Interviewer: The target is the UPF0235 protein KDK74_05485 from Opitutaceae, whose residues carry no prefix: MNSCLITIKAVPNAARSEIIGWMGDVLKVRLKAPPVDGKANAELCRFLAATLGLPKSAVTLATGGSSREKRVRIEDLTLDEVHRQITRP

The starting antibody Fv, numbered sequentially along its heavy (H:) and light (L:) chains, is: VH: EVQLQQSGAELVRPGALVKLSCKASGFTDTDYQIHWVKQRPEQGLELIGWIVMEYEYAIYDPKFQDKASITADTSSNTAYLQLSSLTSEDTAVYYCARRTTKGIDYWGQGTTLTVSS VL: DIKMTQSPSSMSASLGESVTITCKASRDLSSRLSWYQQKPWKSPKTLIYYANKLHDGVPSRFSGSGSGQDYSLTISSLESDDTATYYCLQTFGVPWTFGSGTKLELK

Here is the predicted structure of the unmutated complex.
């Protein structure tokens, strides 16, 4: 089974969760969650799993729990597959 | 019972706007997508786009980005496909389909749209 | 866009026979390919997902195989109810693209 790590730039406290786009190999994501006690981290993982059509357990935070720049592990998809699934600017 | 119930057939004039609906019922999970698919006679199947239901987040095939608007009402588990500036090329059967981690598992019955001048 | 070349475009076969339908992709799909059956005047029905996994409730006489760019659907022990058009769909990259379809008729 293939997996990948992707780097996320998270923007919390948004009106809705949405993908802003890619900045090189960094995915910029707006999150409908406050930046406290893992709420934004949990929302990030849930949102990416739903967007990629993966089970919730397939997307986990690898590093950057208290950082705006986070690394997320995605199971069952390669980095190329993640790029091809996400088409937003 | 698990089903996707689509709105009834539409007969509309060129230049008009139409909004088709797809109500999901009987599903216990909330982490699915609703895909919209166009089928014209002898043209096969074309993906229009989809919506991540929980987040009401829509993704489009570039060919349809200026034609279609996909929305959802999570409180009623209903997805919508709005088509604008209708022409005869929009005459088709439109399906909604539910995607989960196992791919598409259910299809709606289809809605026939006829654009008549 | 990822091109899907589905063949044959149509075929006839006898009850009890086995047939194979193919889809060739313009690039590696990593098994992100599914198969659908559409009977006349009906919505499509999912047969196979992830190239070779049988969807719930689908008879085992349907099977999928392949990897990379080359995928096949095999229908064994054909029944008259198998008269339909069959489509493949790649879900590796957006936009997702369907094959052109294979119309199967039973003699």
């Amino acid at each position: 089974m293939n997996s990948c790590l992707i780097t996320i730039k998270a923007v919390p406290n948004a009106a809705r969760s949405e993908i802003i786009g890619w900045m090189g190999d960094v995915l910029k994501v707006r999150l409908k969650a406050p930046p406290v006690d893992g709420k934004a981290n949990a929302e990030l993982c849930r949102f990416l799993a739903a967007t990629l059509g993966l089970p919730k357990s397939a997307v986990t935070l690898a590093t950057g729990g208290s950082s705006r720049e986070k690394r997320v592990r995605i199971e069952d998809l390669t980095l190329d597959e993640v790029h091809r699934q996400i088409t937003r600017p | 019972e698990v089903q996707l119930q689509q709105s009834g057939a539409e007969l509309v004039r060129p230049g008009a706007l139409v909004k088709l609906s797809c109500k999901a019922s009987g599903f216990t999970d909330t982490d699915y997508q609703i895909h919209w698919v166009k089928q014209r006679p002898e043209q096969g199947l074309e993906l229009i786009g989809w919506i991540v239901m929980e987040y009401e987040y829509a993704i489009y095939d570039p060919k349809f980005q200026d034609k279609a608007s996909i929305t959802a009402d999570t409180s009623s588990n209903t997805a919508y496909l709005q088509l604008s500036s209708l022409t005869s090329e929009d005459t088709a059967v439109y399906y909604c389909a539910r995607r989960t981690t196992k791919g598409i598992d259910y299809w709606g019955q289809g809605t026939t749209l006829t654009v008549s001048s | 866009d990822i091109k899907m070349t589905q063949s044959p475009s149509s075929m006839s076969a006898s009850l009890g026979e086995s047939v194979t339908i193919t889809c060739k992709a313009s690039r590696d799909l990593s098994s992100r390919l599914s198969w659908y059956q559409q009977k006349p005047w009906k919505s499509p029905k999912t047969l196979i997902y992830y190239a070779n996994k049988l969807h719930d409730g689908v008879p085992s006489r349907f099977s999928g195989s392949g990897s990379g760019q080359d995928y096949s659907l095999t229908i064994s022990s054909l029944e008259s109810d198998d008269t339909a058009t069959y489509y493949c769909l790649q879900t590796f990259g957006v936009p997702w693209t369907f094959g052109s379809g294979t119309k199967l008729e039973l003699k």

Designer: Every structure and binding effect we discuss is computed rather than measured.

Interviewer: Does a variant with L:F92D and L:W96D bind more or less avidly than the starting design?

Designer: Less avidly, the prediction says. In CDR-L3, L:F92 rests against E81 and R84, while L:W96 grazes Q85. The variant cannot be placed reliably. Trading two aromatic rings for negative charges, one near E81, may be costly, but their effects cannot be separated.

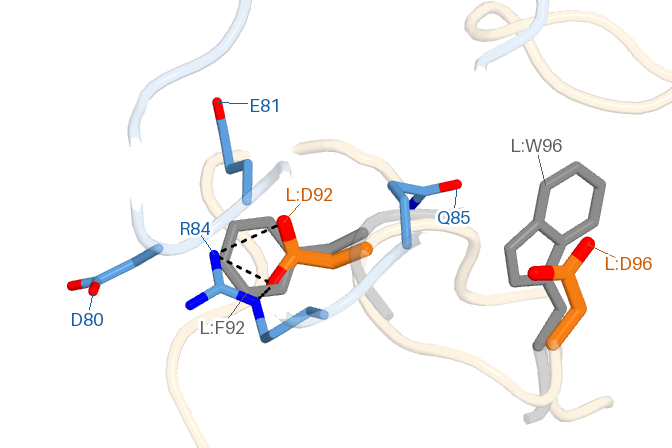
L:F92D and L:W96D near D80, E81, R84 and Q85, with old side chains gray, new ones orange and target residues blue. Here and below, any dashes link polar atoms that lie close in one sampled model; the text follows the consensus of the predictions, so the two can differ.

Interviewer: Is L:F92L predicted to strengthen or weaken binding?

Designer: Neither, so the starting design remains the current lead. Leucine still lies against E81 and R84, although L:T91 loses its backbone hydrogen bond to Q85. An aromatic ring seems unnecessary here.

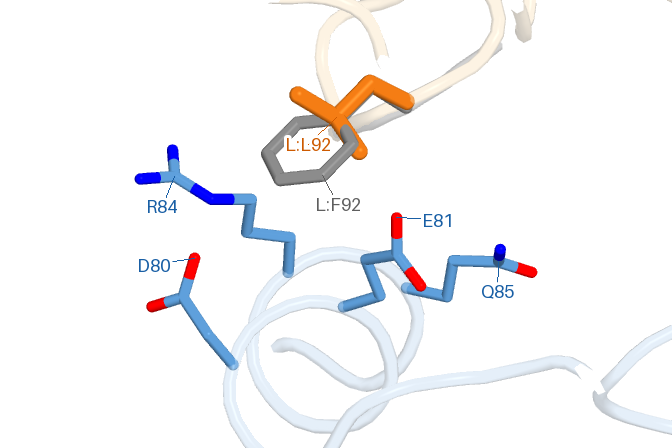
L:F92L beside target residues D80, E81, R84 and Q85.

Interviewer: Before I order L:R32Y, does it hurt binding?

Designer: Yes, predicted binding suffers badly. L:R32, in CDR-L1, forms a salt bridge with E81 and a hydrogen bond to the backbone of D76. With tyrosine, no dependable binding arrangement emerges, plausibly because this acidic patch loses its positive partner.

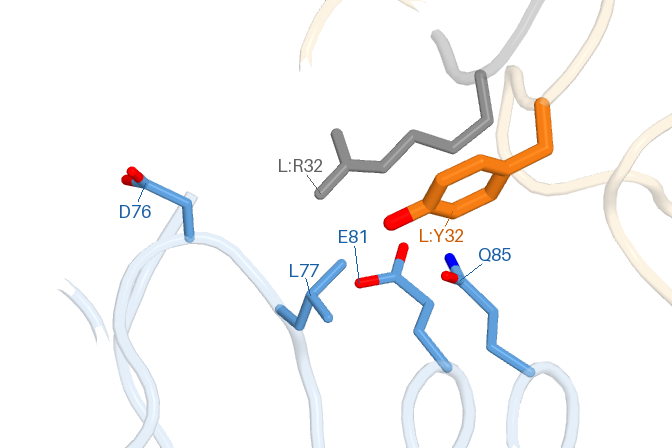
L:R32Y with target residues D76, L77, E81 and Q85.

Interviewer: Imagine the current lead with only H:R99M and L:F92Q changed. How does its affinity compare?

Designer: Its predicted affinity is much lower. H:R99, in CDR-H3, only brushes the target's L52, G53 and Q85, while L:F92 covers E81 and R84. The variant's placement is uncertain, and those earlier contacts don't explain so large a drop or single out either change.

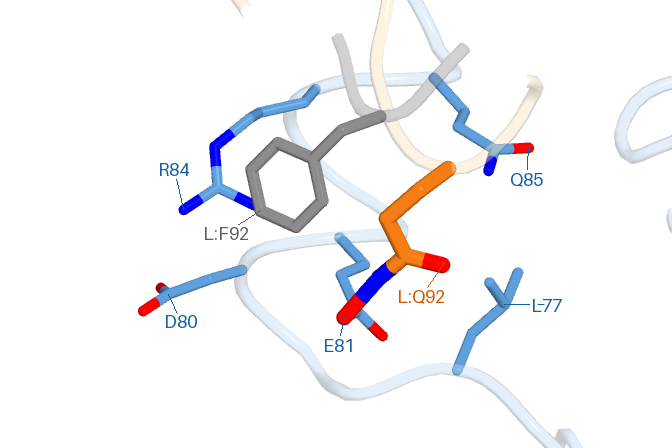
L:F92Q among target residues L77, D80, E81, R84 and Q85.

Interviewer: With H:A58G and H:T100K, is binding more or less avid?

Designer: About equally avid, as modelled, so neither is kept. In CDR-H2, the backbone hydrogen bond from H:A58 to R88 gives way to a faint glycine contact with P89, which H:Y57 now leans on. In CDR-H3, lysine skims G53 just as threonine does.

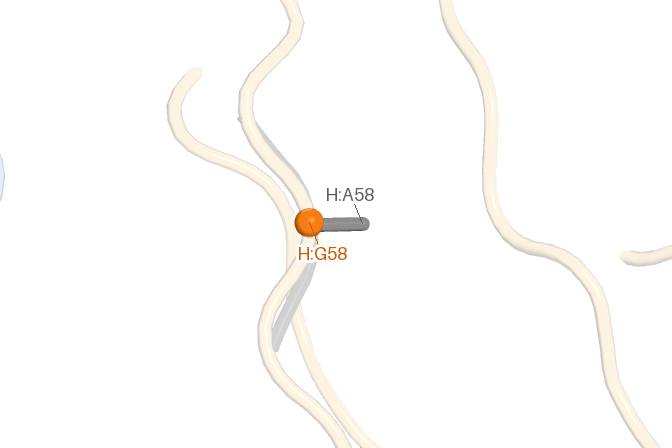
H:A58G, with no target residue close enough to be drawn.

Interviewer: Is L:R32S expected to strengthen or weaken binding?

Designer: It is expected to weaken it, so the starting design still leads. No trustworthy complex emerges. Serine is short and neutral, unable to replace the salt bridge to E81. Since both a small and a bulky neutral residue lose ground, arginine's charge and reach probably matter.

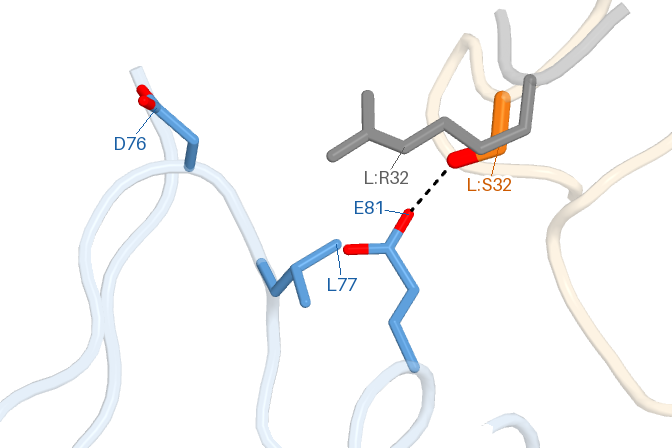
L:R32S beside target residues D76, L77 and E81.

Interviewer: Before L:F92S and L:G93E go on the order sheet, do they hurt binding?

Designer: No, they help in the prediction, and this variant becomes the current lead. Serine trades the ring's packing for a hydrogen bond to R84 and a backbone one to Q85. Where glycine hardly reaches R84, glutamate lies along it and forms a salt bridge. L:S30 gains a hydrogen bond to E81, while H:Y55 loses one to E43 and L:R27 loses its salt bridge to D80. Polar partners appear to suit R84, though the credit belongs to the pair.

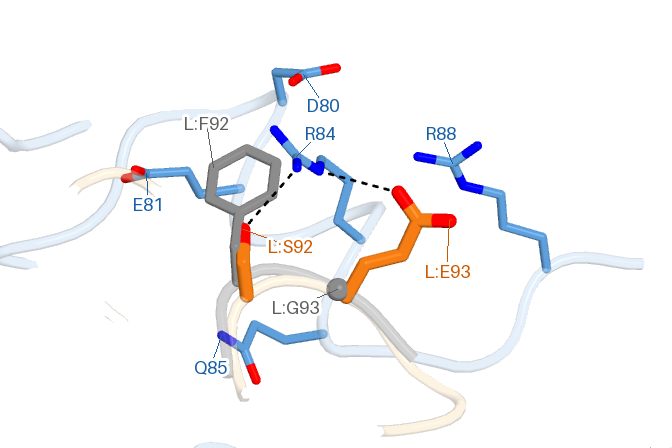
L:F92S and L:G93E with target residues D80, E81, R84, Q85 and R88.

Interviewer: Suppose that lead differs only by H:Y55F. What happens to affinity?

Designer: Computed affinity is higher, and the change is carried forward. This CDR-H2 tyrosine sits against S17, R46, F47 and A50 and hydrogen-bonds to R46. Phenylalanine gives up that bond and S17, settling along the helix at E43, R46, F47 and A50. The ring may fit better without a hydroxyl to accommodate.

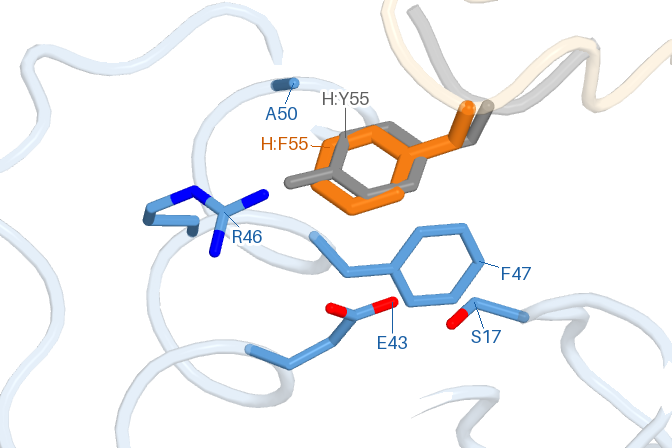
H:Y55F among target residues S17, E43, R46, F47 and A50.

Interviewer: Does a variant with H:Y57F and L:R27E bind more or less avidly than the current lead?

Designer: About equally, by prediction, so both are left behind. Either ring at H:57 covers E18, I19 and F47. In CDR-L1, L:R27E removes a positive charge near R84 but finds no lasting contact. H:E56 gains a salt bridge to R16, while L:S30 loses its bond to E81, so gains and losses may cancel.

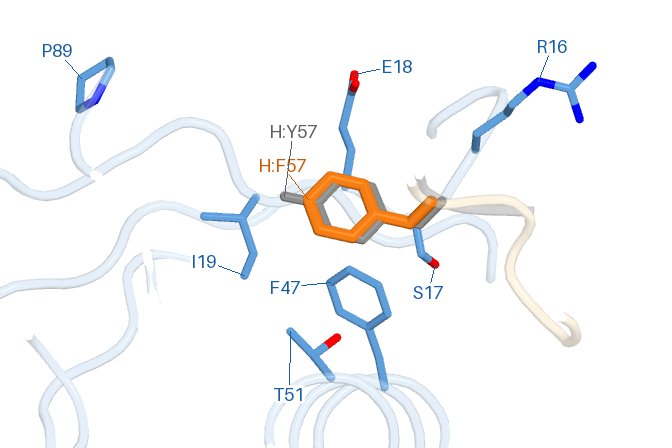
H:Y57F with nearby target residues including R16, E18, I19 and F47.

Interviewer: Does L:S92M strengthen or weaken predicted binding?

Designer: Neither; it stays about the same, and serine remains. Methionine exchanges the hydrogen bond to R84 for packing against E81, and L:D28 loses its backbone bond to R84. This position apparently accepts either kind of contact.

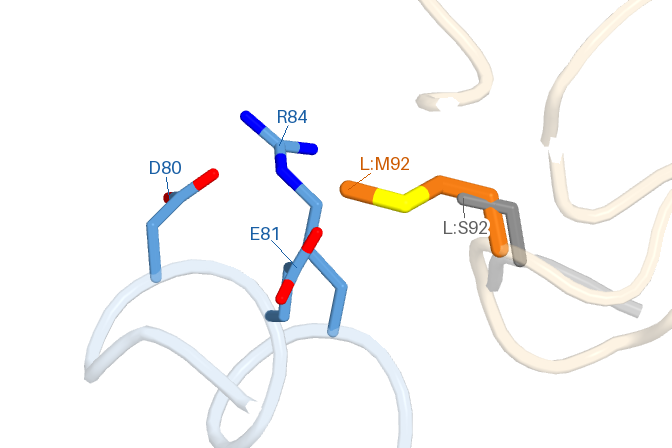
L:S92M beside target residues D80, E81 and R84.

Interviewer: If I order H:D31Y with L:S30N, does binding suffer?

Designer: No, modelled binding improves, and both join the current lead. In CDR-H1, aspartate only grazes K56. Tyrosine spreads over A49, A50 and K56 and hydrogen-bonds to the target backbone at A50 and L54. Asparagine at L:30 keeps serine's bond to E81. The added contacts suggest tyrosine contributes, but no variant isolates it.

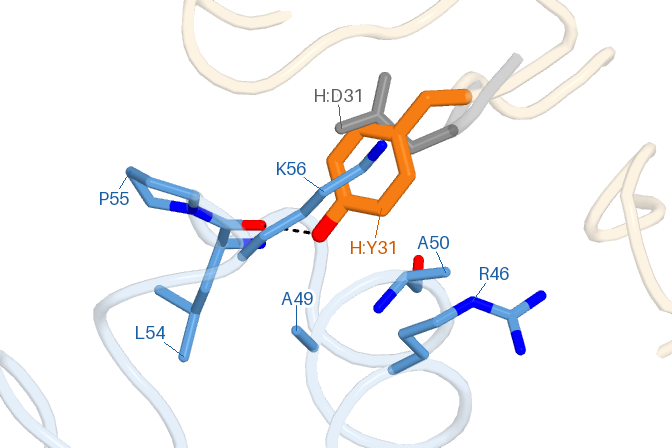
H:D31Y with target residues R46, A49, A50, L54, P55 and K56.

Interviewer: Picture that lead with just H:Y31W and H:Y57E. How does affinity compare?

Designer: It is predicted to be far lower, and the complex cannot be modelled with confidence. Tryptophan is bulkier than H:Y31 and lacks its hydroxyl. Glutamate replaces the ring covering E18, I19 and F47 with a charge that E18 could repel. Either change could be responsible.

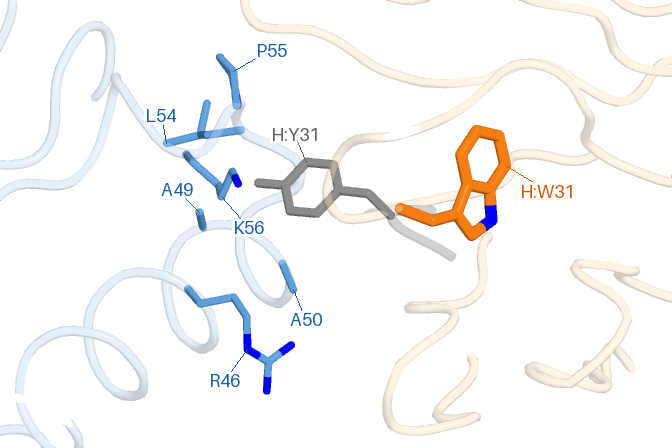
H:Y31W with target residues R46, A49, A50, L54, P55 and K56.

Interviewer: Do H:F55L and H:Y57R make binding more or less avid?

Designer: Much less avid in the prediction. Both CDR-H2 rings that meet F47 disappear, and the variant has no reliable placement. My inference is that a smaller aliphatic group and a flexible, charged one cannot together reproduce that broad aromatic surface.

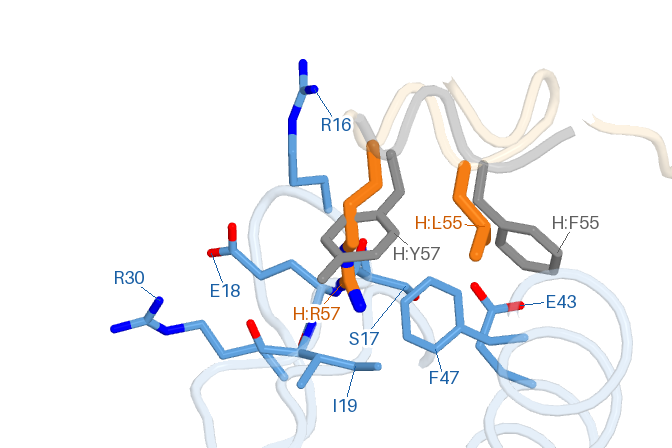
H:F55L and H:Y57R laid onto the earlier design's pose, near target residues including E18, I19, E43 and F47.

Interviewer: Is H:F55M alone predicted to strengthen or weaken binding?

Designer: It is predicted to weaken it greatly. Methionine keeps R46, F47 and A50 but loses E43. Elsewhere, H:T101 comes away from the target's L54, while L:N30 gains packing against E81. These modest shifts don't fully explain the drop, but hydrophobicity alone seems insufficient; a flat, rigid ring may be needed.

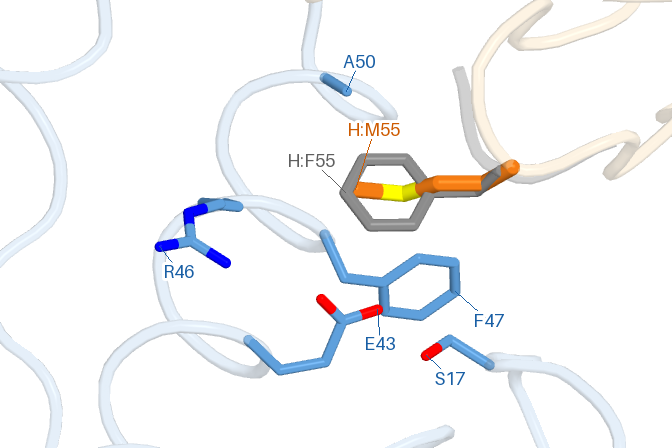
H:F55M among target residues S17, E43, R46, F47 and A50.

Interviewer: Before I order H:Y31P with H:F55Q, do they hurt binding?

Designer: Yes, computed binding suffers severely, so the current lead stands. Proline still touches A49 and A50 but loses K56 and both hydrogen bonds to the target backbone, having no donor to offer. Glutamine meets only S17 and F47, giving up E43, R46 and A50. Both changes reduce contact around this helix, though their shares of the loss are unknown.

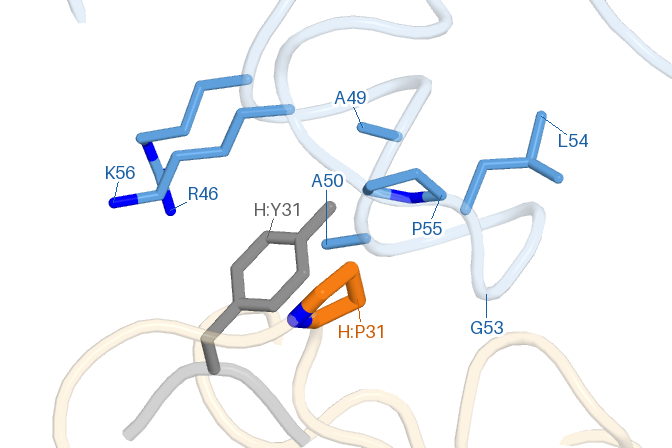
H:Y31P near target residues including A49, A50, L54 and K56.

Interviewer: Which design comes out best overall?

Designer: The one carrying H:D31Y, H:Y55F, L:S30N, L:F92S and L:G93E. It is predicted to bind far better than the start, with a confidently modelled interface. Its sequence is: VH: EVQLQQSGAELVRPGALVKLSCKASGFTDTYYQIHWVKQRPEQGLELIGWIVMEFEYAIYDPKFQDKASITADTSSNTAYLQLSSLTSEDTAVYYCARRTTKGIDYWGQGTTLTVSS VL: DIKMTQSPSSMSASLGESVTITCKASRDLNSRLSWYQQKPWKSPKTLIYYANKLHDGVPSRFSGSGSGQDYSLTISSLESDDTATYYCLQTSEVPWTFGSGTKLELK

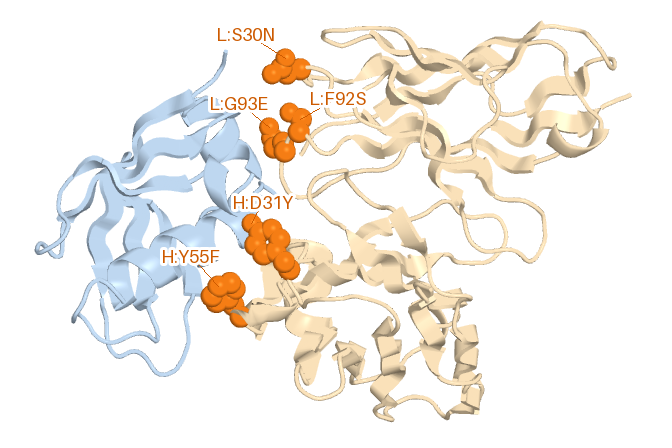
The whole final complex, with the target pale blue, the binder pale orange and side chains that differ from the start as orange spheres.

Interviewer: What does this target want from a binder?

Designer: The predictions favor aromatic rings on the heavy chain: phenylalanine at H:55 against the helix around F47, tyrosine at H:31 to pack and bond to the backbone near A50, and a ring at H:57 over I19 and F47. H:Q33, H:V52, H:E54 and H:T101 add supporting contacts, though no variant tests them.

On the light chain, they favor complementary charges and hydrogen bonds: arginine at L:32 for E81, a small polar residue at L:30, and glutamate at L:93 for R84, introduced together with serine at the more tolerant L:92. The backbones of L:D28, L:T91 and L:V94 also hold R84 and Q85.

They disfavor tyrosine or serine at L:32 and methionine at H:55. On the weaker evidence of paired changes, they also discourage charged residues at H:57, tryptophan or proline at H:31, and aspartates at L:92 and L:96.